Side-chain changes in a minibinder against bacterial S-adenosylmethionine decarboxylase proenzyme

Target, S-adenosylmethionine decarboxylase proenzyme: MASSRPSEAASTAAPSTCRGHHLICELYGASRLDDEDHVADALRRAARACGATVLESRLHPFDENGGVTGVVLLAESHVTIHTWPEHGYAAVDLFMCGDCDPADGISTLKEVFSPETVQRATFERGRPAPSD

Starting binder: GFEDLDDEDLEIRRMKIESDGETLELPFTTFRELFEKIEEARRRGLSPDRYDVALRFAFRAPFYARASRIKDADALFERMKAAGDREPYLLFQ

Structure prediction before any mutation:
């Protein structure tokens, strides 16, 4: 099974998978988490602060708690958010390829949501082109 | 199971956690290895608060890593919407 002959078409310079930086963060004590238009603007601004260009966006407000789920799709990248206004809590995920740095979006998120505390984890992502 | 977490196309090489001015860096190649390193750090004296933070982000990482493979905007949105229907700690179970 593991010995199936893989394609050797892998270019040593070809990005068969994008190397990327994935930042996951949690905002605590945050405000304006129930305003769908504000959340949409915030995600676009954060993406632009990271050097990314927005291609598409989708947001969905939840009736029960006023929370928002939002996705912004970028070229081979994304930003997502989930908010729980009743807890002052938001979960944000910024996946950026190559030249974009998701850490550059954190200052924007702090500005637009005014969290008391931010916790974050950054993951280096991607594999080299398959050699087998 | 952990097998579902070790997708070769989504290799994560390092997790760096920042909280309240403290940093923890854990190099790894599989999610199973990541969890093993968090347990090792606990045995070596990682504080209970930092251990909880590390576990929480480690449990969330596979969900977001799998989401990054979704190229269709509507499909990605539906996945994220379904996650948003739950309490925060259930988001990534």
């Amino acid at each position: 099974m593991a010995s199936s002959r893989p394609s050797e078409a892998a270019s040593t310079a070809a990005p068969s998978t994008c190397r990327g930086h994935h930042l996951i963060c949690e905002l605590y004590g945050a405000s304006r988490l129930d305003d769908e238009d504000h959340v949409a603007d915030a995600l676009r601004r954060a993406a632009r602060a990271c050097g990314a260009t927005v291609l598409e966006s989708r947001l969905h407000p939840f009736d029960e708690n006023g929370g928002v789920t939002g996705v912004v799709l970028l070229a081979e990248s994304h930003v997502t958010i989930h908010t729980w206004p009743e807890h002052g809590y938001a979960a944000v995920d910024l996946f950026m390829c190559g030249d974009c740095d998701p850490a550059d979006g954190i200052s924007t998120l702090k500005e637009v949501f005014s969290p008391e505390t931010v916790q974050r984890a950054t993951f280096e992502r991607g594999r080299p082109a398959p050699s087998d | 199971g952990f097998e579902d977490l070790d997708d070769e196309d989504l290799e994560i090489r390092r997790m760096k956690i920042e909280s309240d001015g403290e940093t923890l860096e854990l190099p790894f190649t599989t999610f199973r290895e990541l969890f093993e390193k968090i347990e090792e750090a606990r045995r070596r004296g990682l504080s209970p608060d930092r251990y909880d933070v590390a576990l929480r982000f480690a449990f969330r990482a596979p969900f977001y890593a799998r989401a990054s493979r979704i190229k269709d905007a509507d499909a990605l949105f539906e996945r994220m919407k379904a996650a948003g229907d739950r309490e925060p700690y259930l988001l990534f179970q």

All structures and binding outcomes below are computed predictions, with no measurements behind them.

1. The first step combined Asp20Glu, Leu76Trp and Asp85Lys, and the variant was predicted to fall far behind the starting design. No reliable binding arrangement emerged. Leu76, in the binder's fourth helix, had rested against target Val71, whereas the two loop aspartates had made little or no contact. Tryptophan may have been too bulky there, although its effect was not isolated.

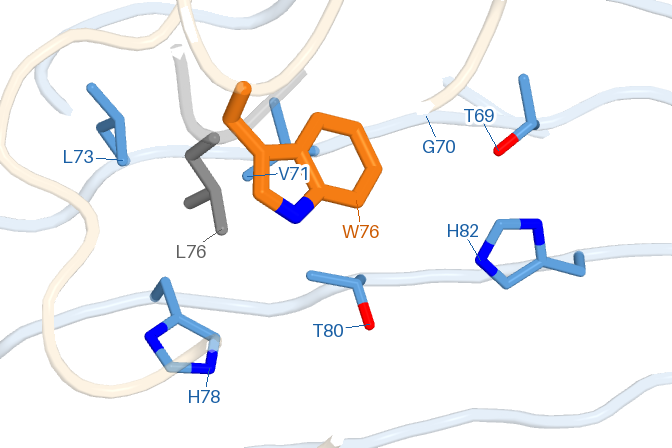
Leu76Trp near target Thr69, Val71, Thr80 and His82, with the old side chain in gray, the new one in orange and target residues in blue. Throughout, dashed lines are the polar contacts of just the one model drawn; the text counts only contacts that most of the models share.

2. Arg13Trp with Gly84Ile gave a much worse predicted binder, again with no dependable placement on the target. Arg13, in the binder's first strand, had formed a backbone hydrogen bond with target Glu124. Binder loop residue Gly84 had only grazed target Phe62, Thr69, His82 and Trp84. These contacts did not explain the loss.

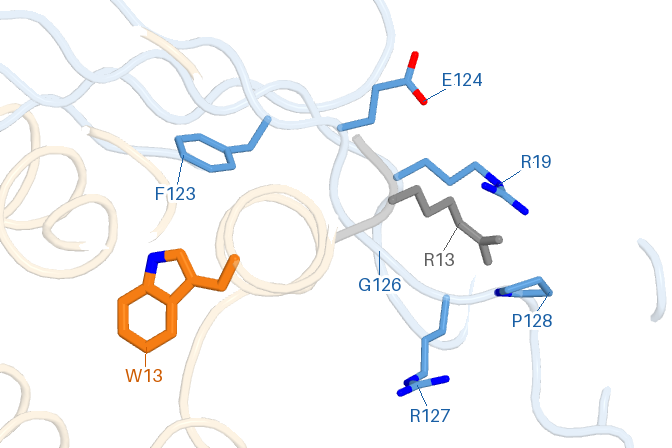
Arg13Trp near target Phe123, Glu124 and Gly126, with the variant superimposed on the earlier design's pose.

3. For the Met15Ile/Tyr64His variant, predicted binding deteriorated sharply, and the modelled complex was uncertain. Binder Met15 had lain against target Phe123, and Tyr64, in the third helix, against target Ile24 and Asp93. Branched isoleucine and the smaller histidine ring may have covered these surfaces less well.

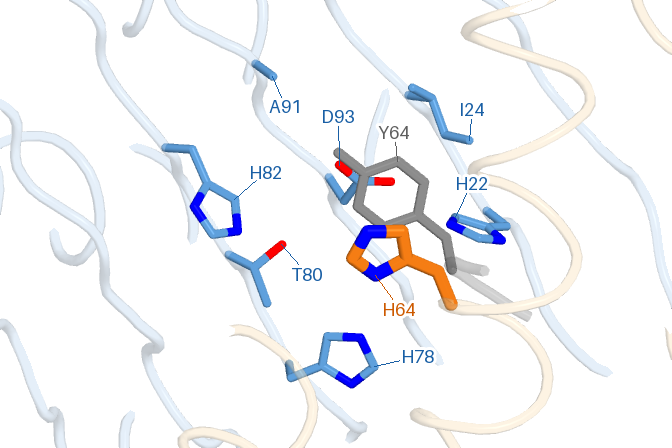
Tyr64His near target His22, Ile24, His78 and Asp93.

4. For the binder carrying Glu8Gln, Ser19Ala and Asp20Tyr, predicted association was strongly disfavored relative to the starting design. No trustworthy pose was found. Of these residues, only Ser19, in the first strand, had held a steady contact, hydrogen bonding to target Gln119. Alanine lacks that hydroxyl, but either loop change could also have contributed.

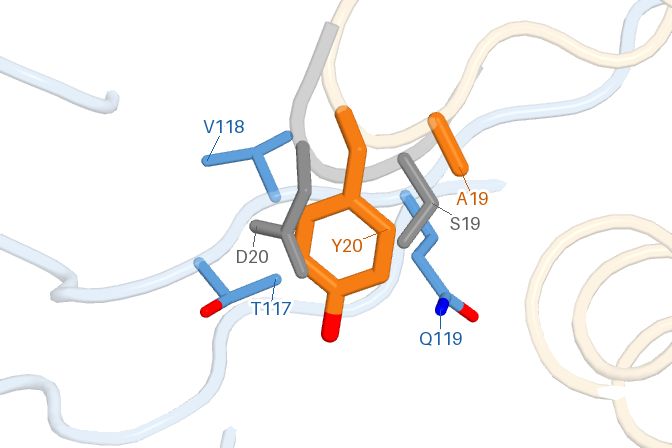
Ser19Ala and Asp20Tyr near target Thr117, Val118 and Gln119.

5. The Glu8Leu/Phe77Ile/Asp85Ile variant was expected to bind far less strongly, and it could not be placed with confidence. Phe77, in the binder's fourth helix, had covered target Arg58, Leu59, His60 and Val71, while the two loop residues had contributed little. Losing the broad aromatic face was a plausible cause.

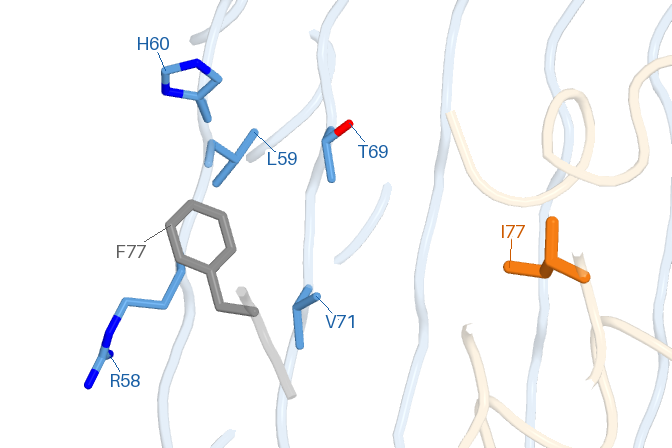
Phe77Ile near target Arg58, Leu59, His60 and Val71, with the variant superimposed on the earlier design's pose.

6. With Ala73Ile and Gly84His, predicted binding was stronger than that of the starting design. Both replaced small residues that had scarcely reached the target. Ile73, in the fourth helix, settled against target Glu56, Ser57, Arg58, Val71 and Leu73. Binder His84 met the rings of target Phe62, His82 and Trp84 and hydrogen bonded to target Thr69. Filling these spaces probably outweighed the loss of the hydrogen bond from binder Ser19 to target Gln119. Both changes were carried forward.

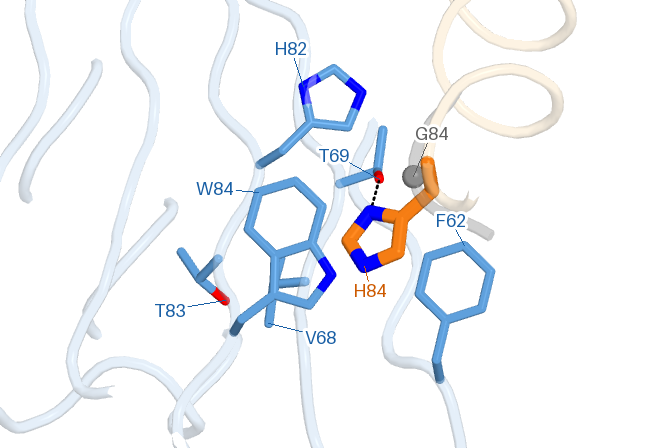
Gly84His near target Phe62, Thr69, His82 and Trp84.

7. When Lys16Arg, Asp49Tyr and Ala61Tyr were added, the model put the variant ahead of the best design so far. Arg16 preserved the backbone hydrogen bond to target Thr122. In the third helix, Tyr49 hydrogen bonded to target Gln119, where aspartate had made no lasting contact. Tyr61 kept the alanine's contact with target Phe123, extended to target Ile24 and His22, and hydrogen bonded to the latter. The tyrosines' reach and hydroxyl groups offered a likely explanation, though individual shares were unresolved. All three changes were retained.

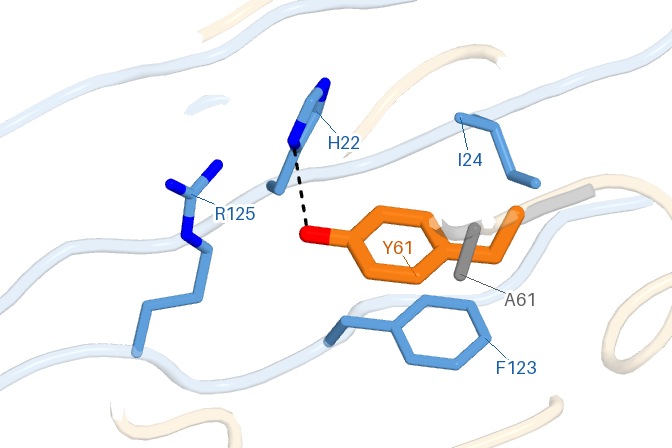
Ala61Tyr near target His22, Ile24 and Phe123.

8. Glu11Leu with Phe57Tyr produced a far worse predicted binder than the best design so far. Loop residue Leu11 kept the backbone hydrogen bond to target Gly126 but lost the glutamate's packing there and its hydrogen bond to the backbone of target Arg127. Tyr57, in the third helix, retained the phenylalanine's contacts, reached target Phe123, and hydrogen bonded to target Glu26 and the Gln119 backbone. The contacts did not readily explain so large a decline.

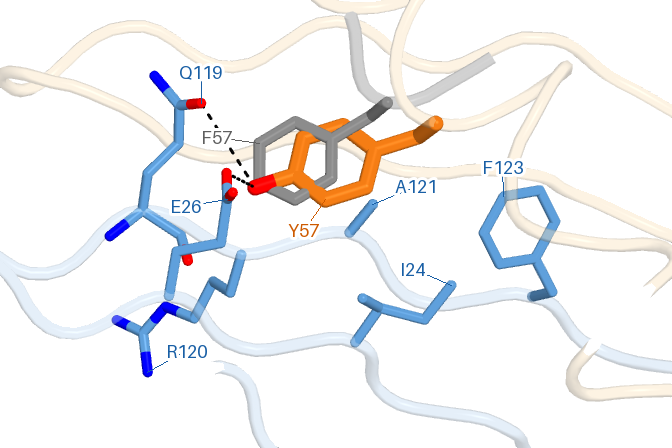
Phe57Tyr near target Ile24, Glu26, Gln119 and Phe123.

9. For the Val53Ala/Arg60Ser/Phe63Ile variant, altered entirely in the third helix, modelled binding deteriorated greatly. Arg60 had formed a salt bridge with target Glu26 and a hydrogen bond with target Tyr89, and serine kept neither. Ile63 lost a faint contact with target His82, while the Ala53 backbone gained a hydrogen bond to target Gln119. The binder shifted, and its Tyr49 and Arg56 lost their hydrogen bonds to Gln119. Removing the charge pair may have loosened this helix's hold.

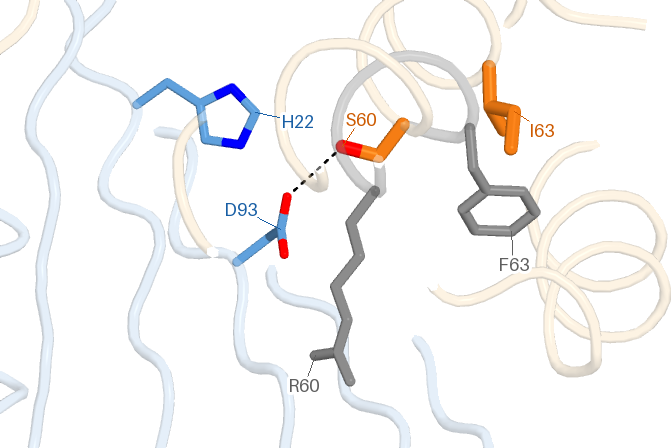
Arg60Ser and Phe63Ile near target His22 and Asp93, with the old binder superimposed on the new pose.

10. For the binder carrying Arg60Ser and Met80Ala, computed association was heavily disfavored relative to the best design so far. Ser60 had no steady partner. Met80, in the fourth helix, had lain against target Val71, Thr80 and His82, with a backbone hydrogen bond to His82, whereas alanine only brushed the surface. Both replacements appeared too short for their sites.

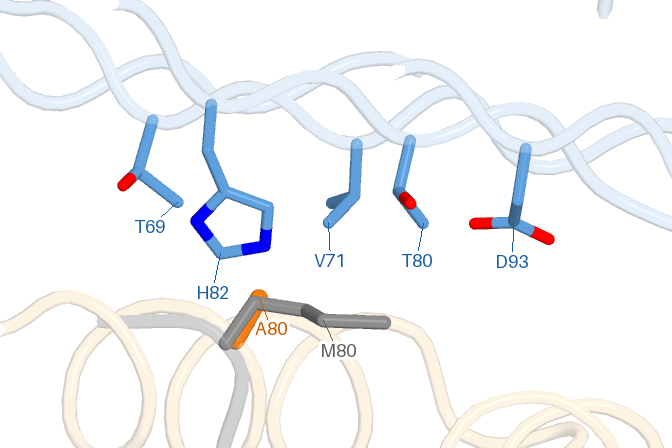
Met80Ala near target Thr69, Val71, Thr80 and His82.

11. The Tyr51Gln/Met80Ala variant was predicted to bind much less strongly than the best design so far. Binder position 51, in the third helix, had no stable target contact before or after. Ala80 kept the backbone hydrogen bond to target His82 but lost the methionine's packing. This suggested that the side chain mattered, although an effect of Tyr51Gln on the binder's fold could not be excluded.

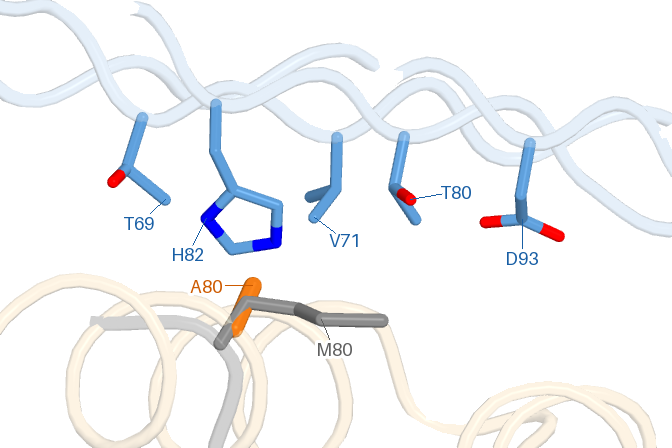
Met80Ala near target Val71, Thr80 and His82.

12. With Phe63Ile and Tyr64Gln, predicted binding was far weaker than that of the best design so far. Ile63 made no lasting contact, and Gln64 gave up target Ile24 and Asp93 for a slight touch on target His78. The binder moved, and its Arg60 no longer packed against target Glu26. The adjacent aromatic rings may have helped seat the third helix.

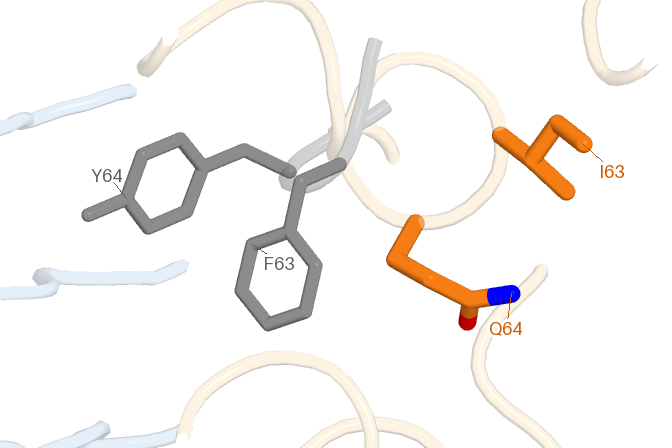
Tyr64Gln and Phe63Ile, with the old binder superimposed on the new pose and no target residue near enough to be drawn.

13. When Phe77Leu, Lys81Leu and Pro88Arg were tested, the variant was predicted to come out behind the best design so far. Leu77 retained only target Val71, while Leu81, in the same helix, added target Phe62 to the lysine's contacts. Loop residue Arg88 kept target Trp84 but lost target His87 and Tyr89, and binder His84 lost its hydrogen bond to target Thr69. The added packing apparently did not make up for these losses.

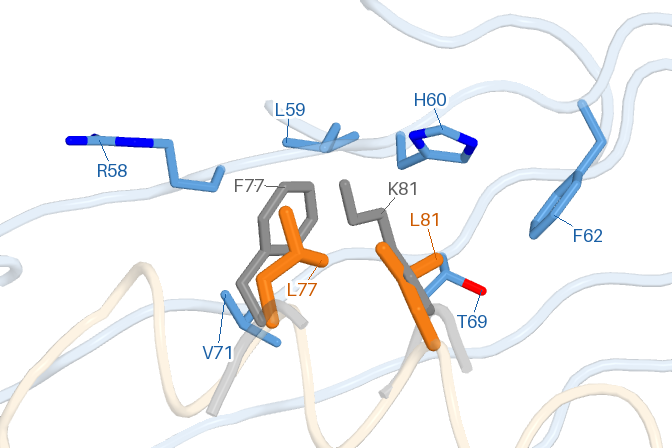
Phe77Leu and Lys81Leu near target Arg58, His60, Phe62 and Val71.

14. Arg60Ser with Tyr64Gln yielded a much worse predicted binder than the best design so far. Ser60 again lost the links to target Glu26 and Tyr89. Gln64 stayed against target Asp93 but left target Ile24, consistent with a need for the tyrosine's broad ring. A new salt bridge from binder Glu11 to target Arg125 seemed insufficient to compensate.

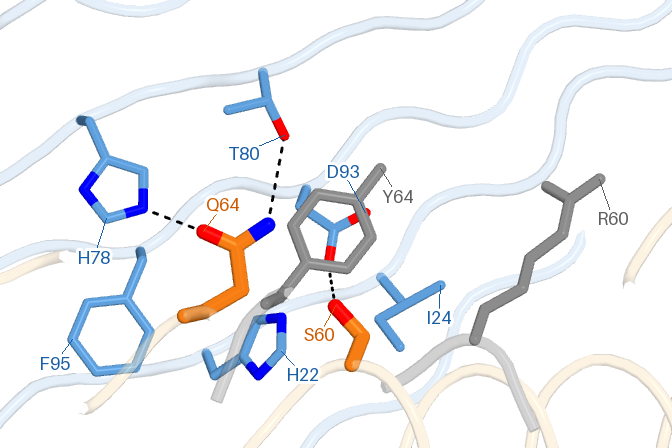
Tyr64Gln and Arg60Ser near target His22, Ile24 and Asp93, with the old binder superimposed on the new pose.

15. For the Phe77Trp/Pro88Val variant, computed binding fell steeply. Trp77 kept the phenylalanine's partners and added target Thr69, but binder Lys81 lost target His60 and Thr69, and binder Ile73 lost target Ser57. The larger ring may have displaced its neighbors. Val88 also gave up the proline's contacts with target His87 and Tyr89, so the cause remained ambiguous.

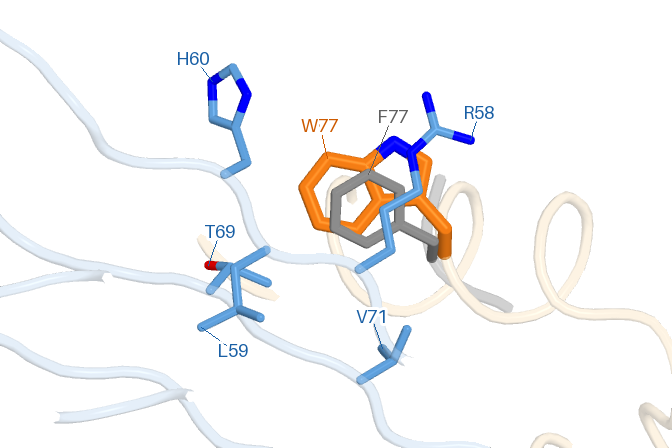
Phe77Trp near target Arg58, His60, Thr69 and Val71.

16. For the binder carrying Tyr64Glu and Phe77Leu, predicted association was far less favorable than for the best design so far. No credible arrangement on the target was obtained. The changes removed an aromatic ring from both the third and fourth helices, and Glu64 may additionally have been repelled by target Asp93.

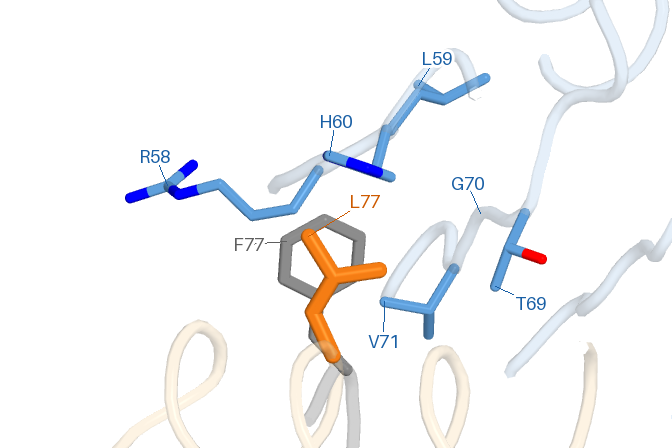
Phe77Leu near target Arg58, Leu59, His60 and Val71.

17. The Met80Ala/Glu87Ile variant was expected to bind far less strongly than the best design so far. Loop residue Ile87 lay against target Trp84 and Tyr89, where glutamate had made only glancing contacts, but Ala80 again lost the methionine's packing. Three poor outcomes with different accompanying changes implicated Met80Ala, though it was never tested alone.

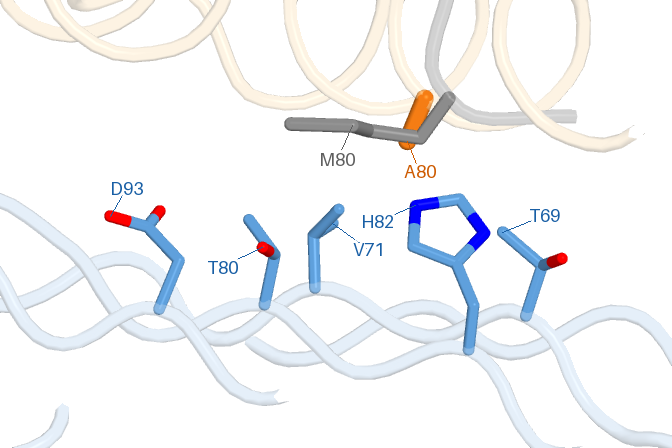
Met80Ala near target Val71, Thr80, His82 and Asp93.

The best design overall came from step 7. It carried Lys16Arg, Asp49Tyr, Ala61Tyr, Ala73Ile and Gly84His, had a confidently modelled interface, and was predicted to bind far better than the starting design.

Final binder: GFEDLDDEDLEIRRMRIESDGETLELPFTTFRELFEKIEEARRRGLSPYRYDVALRFAFRYPFYARASRIKDIDALFERMKAAHDREPYLLFQ

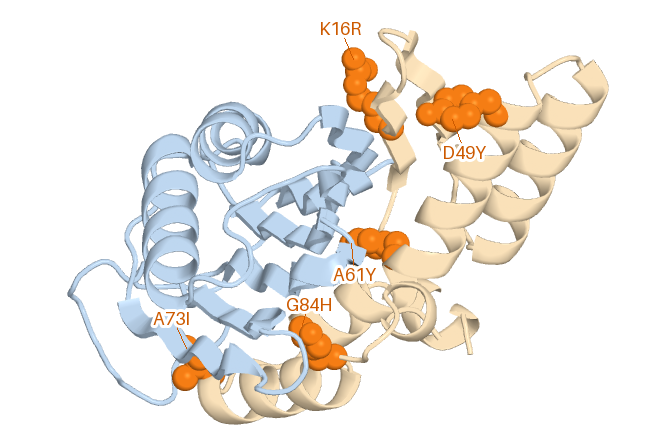
The final complex, with the target in pale blue, the binder in pale orange and side chains that differ from the start as orange spheres.

The predictions favored a binder that paired its backbone, over residues 11 to 16, with target Thr122, Glu124 and Gly126, and laid two helices across the target's sheet. On the third helix, they favored arginines at 56 and 60 opposite target Glu26, and aromatic rings at 57, 61 and 64 around target Ile24. Tyrosines at 49 and 61 supplied hydrogen bonds to target Gln119 and His22. On the fourth helix, the preferred side chains were hydrophobic and closely sized: Ile73, Leu76, Phe77 and Met80, all around target Val71. Beyond it, binder His84 offered a polar ring to target Phe62, Thr69, His82 and Trp84, and binder Pro88 lay against target Trp84, His87 and Tyr89.

Because changes always came in groups, these preferences were inferences. The predictions favored filling unoccupied space while preserving established contacts. They argued against shortening binder Arg60 or Met80, replacing Tyr64 with a smaller polar residue, or making Phe77 either smaller or larger. Additional contacts alone, as with binder Tyr57 and Trp77, did not ensure better predicted binding.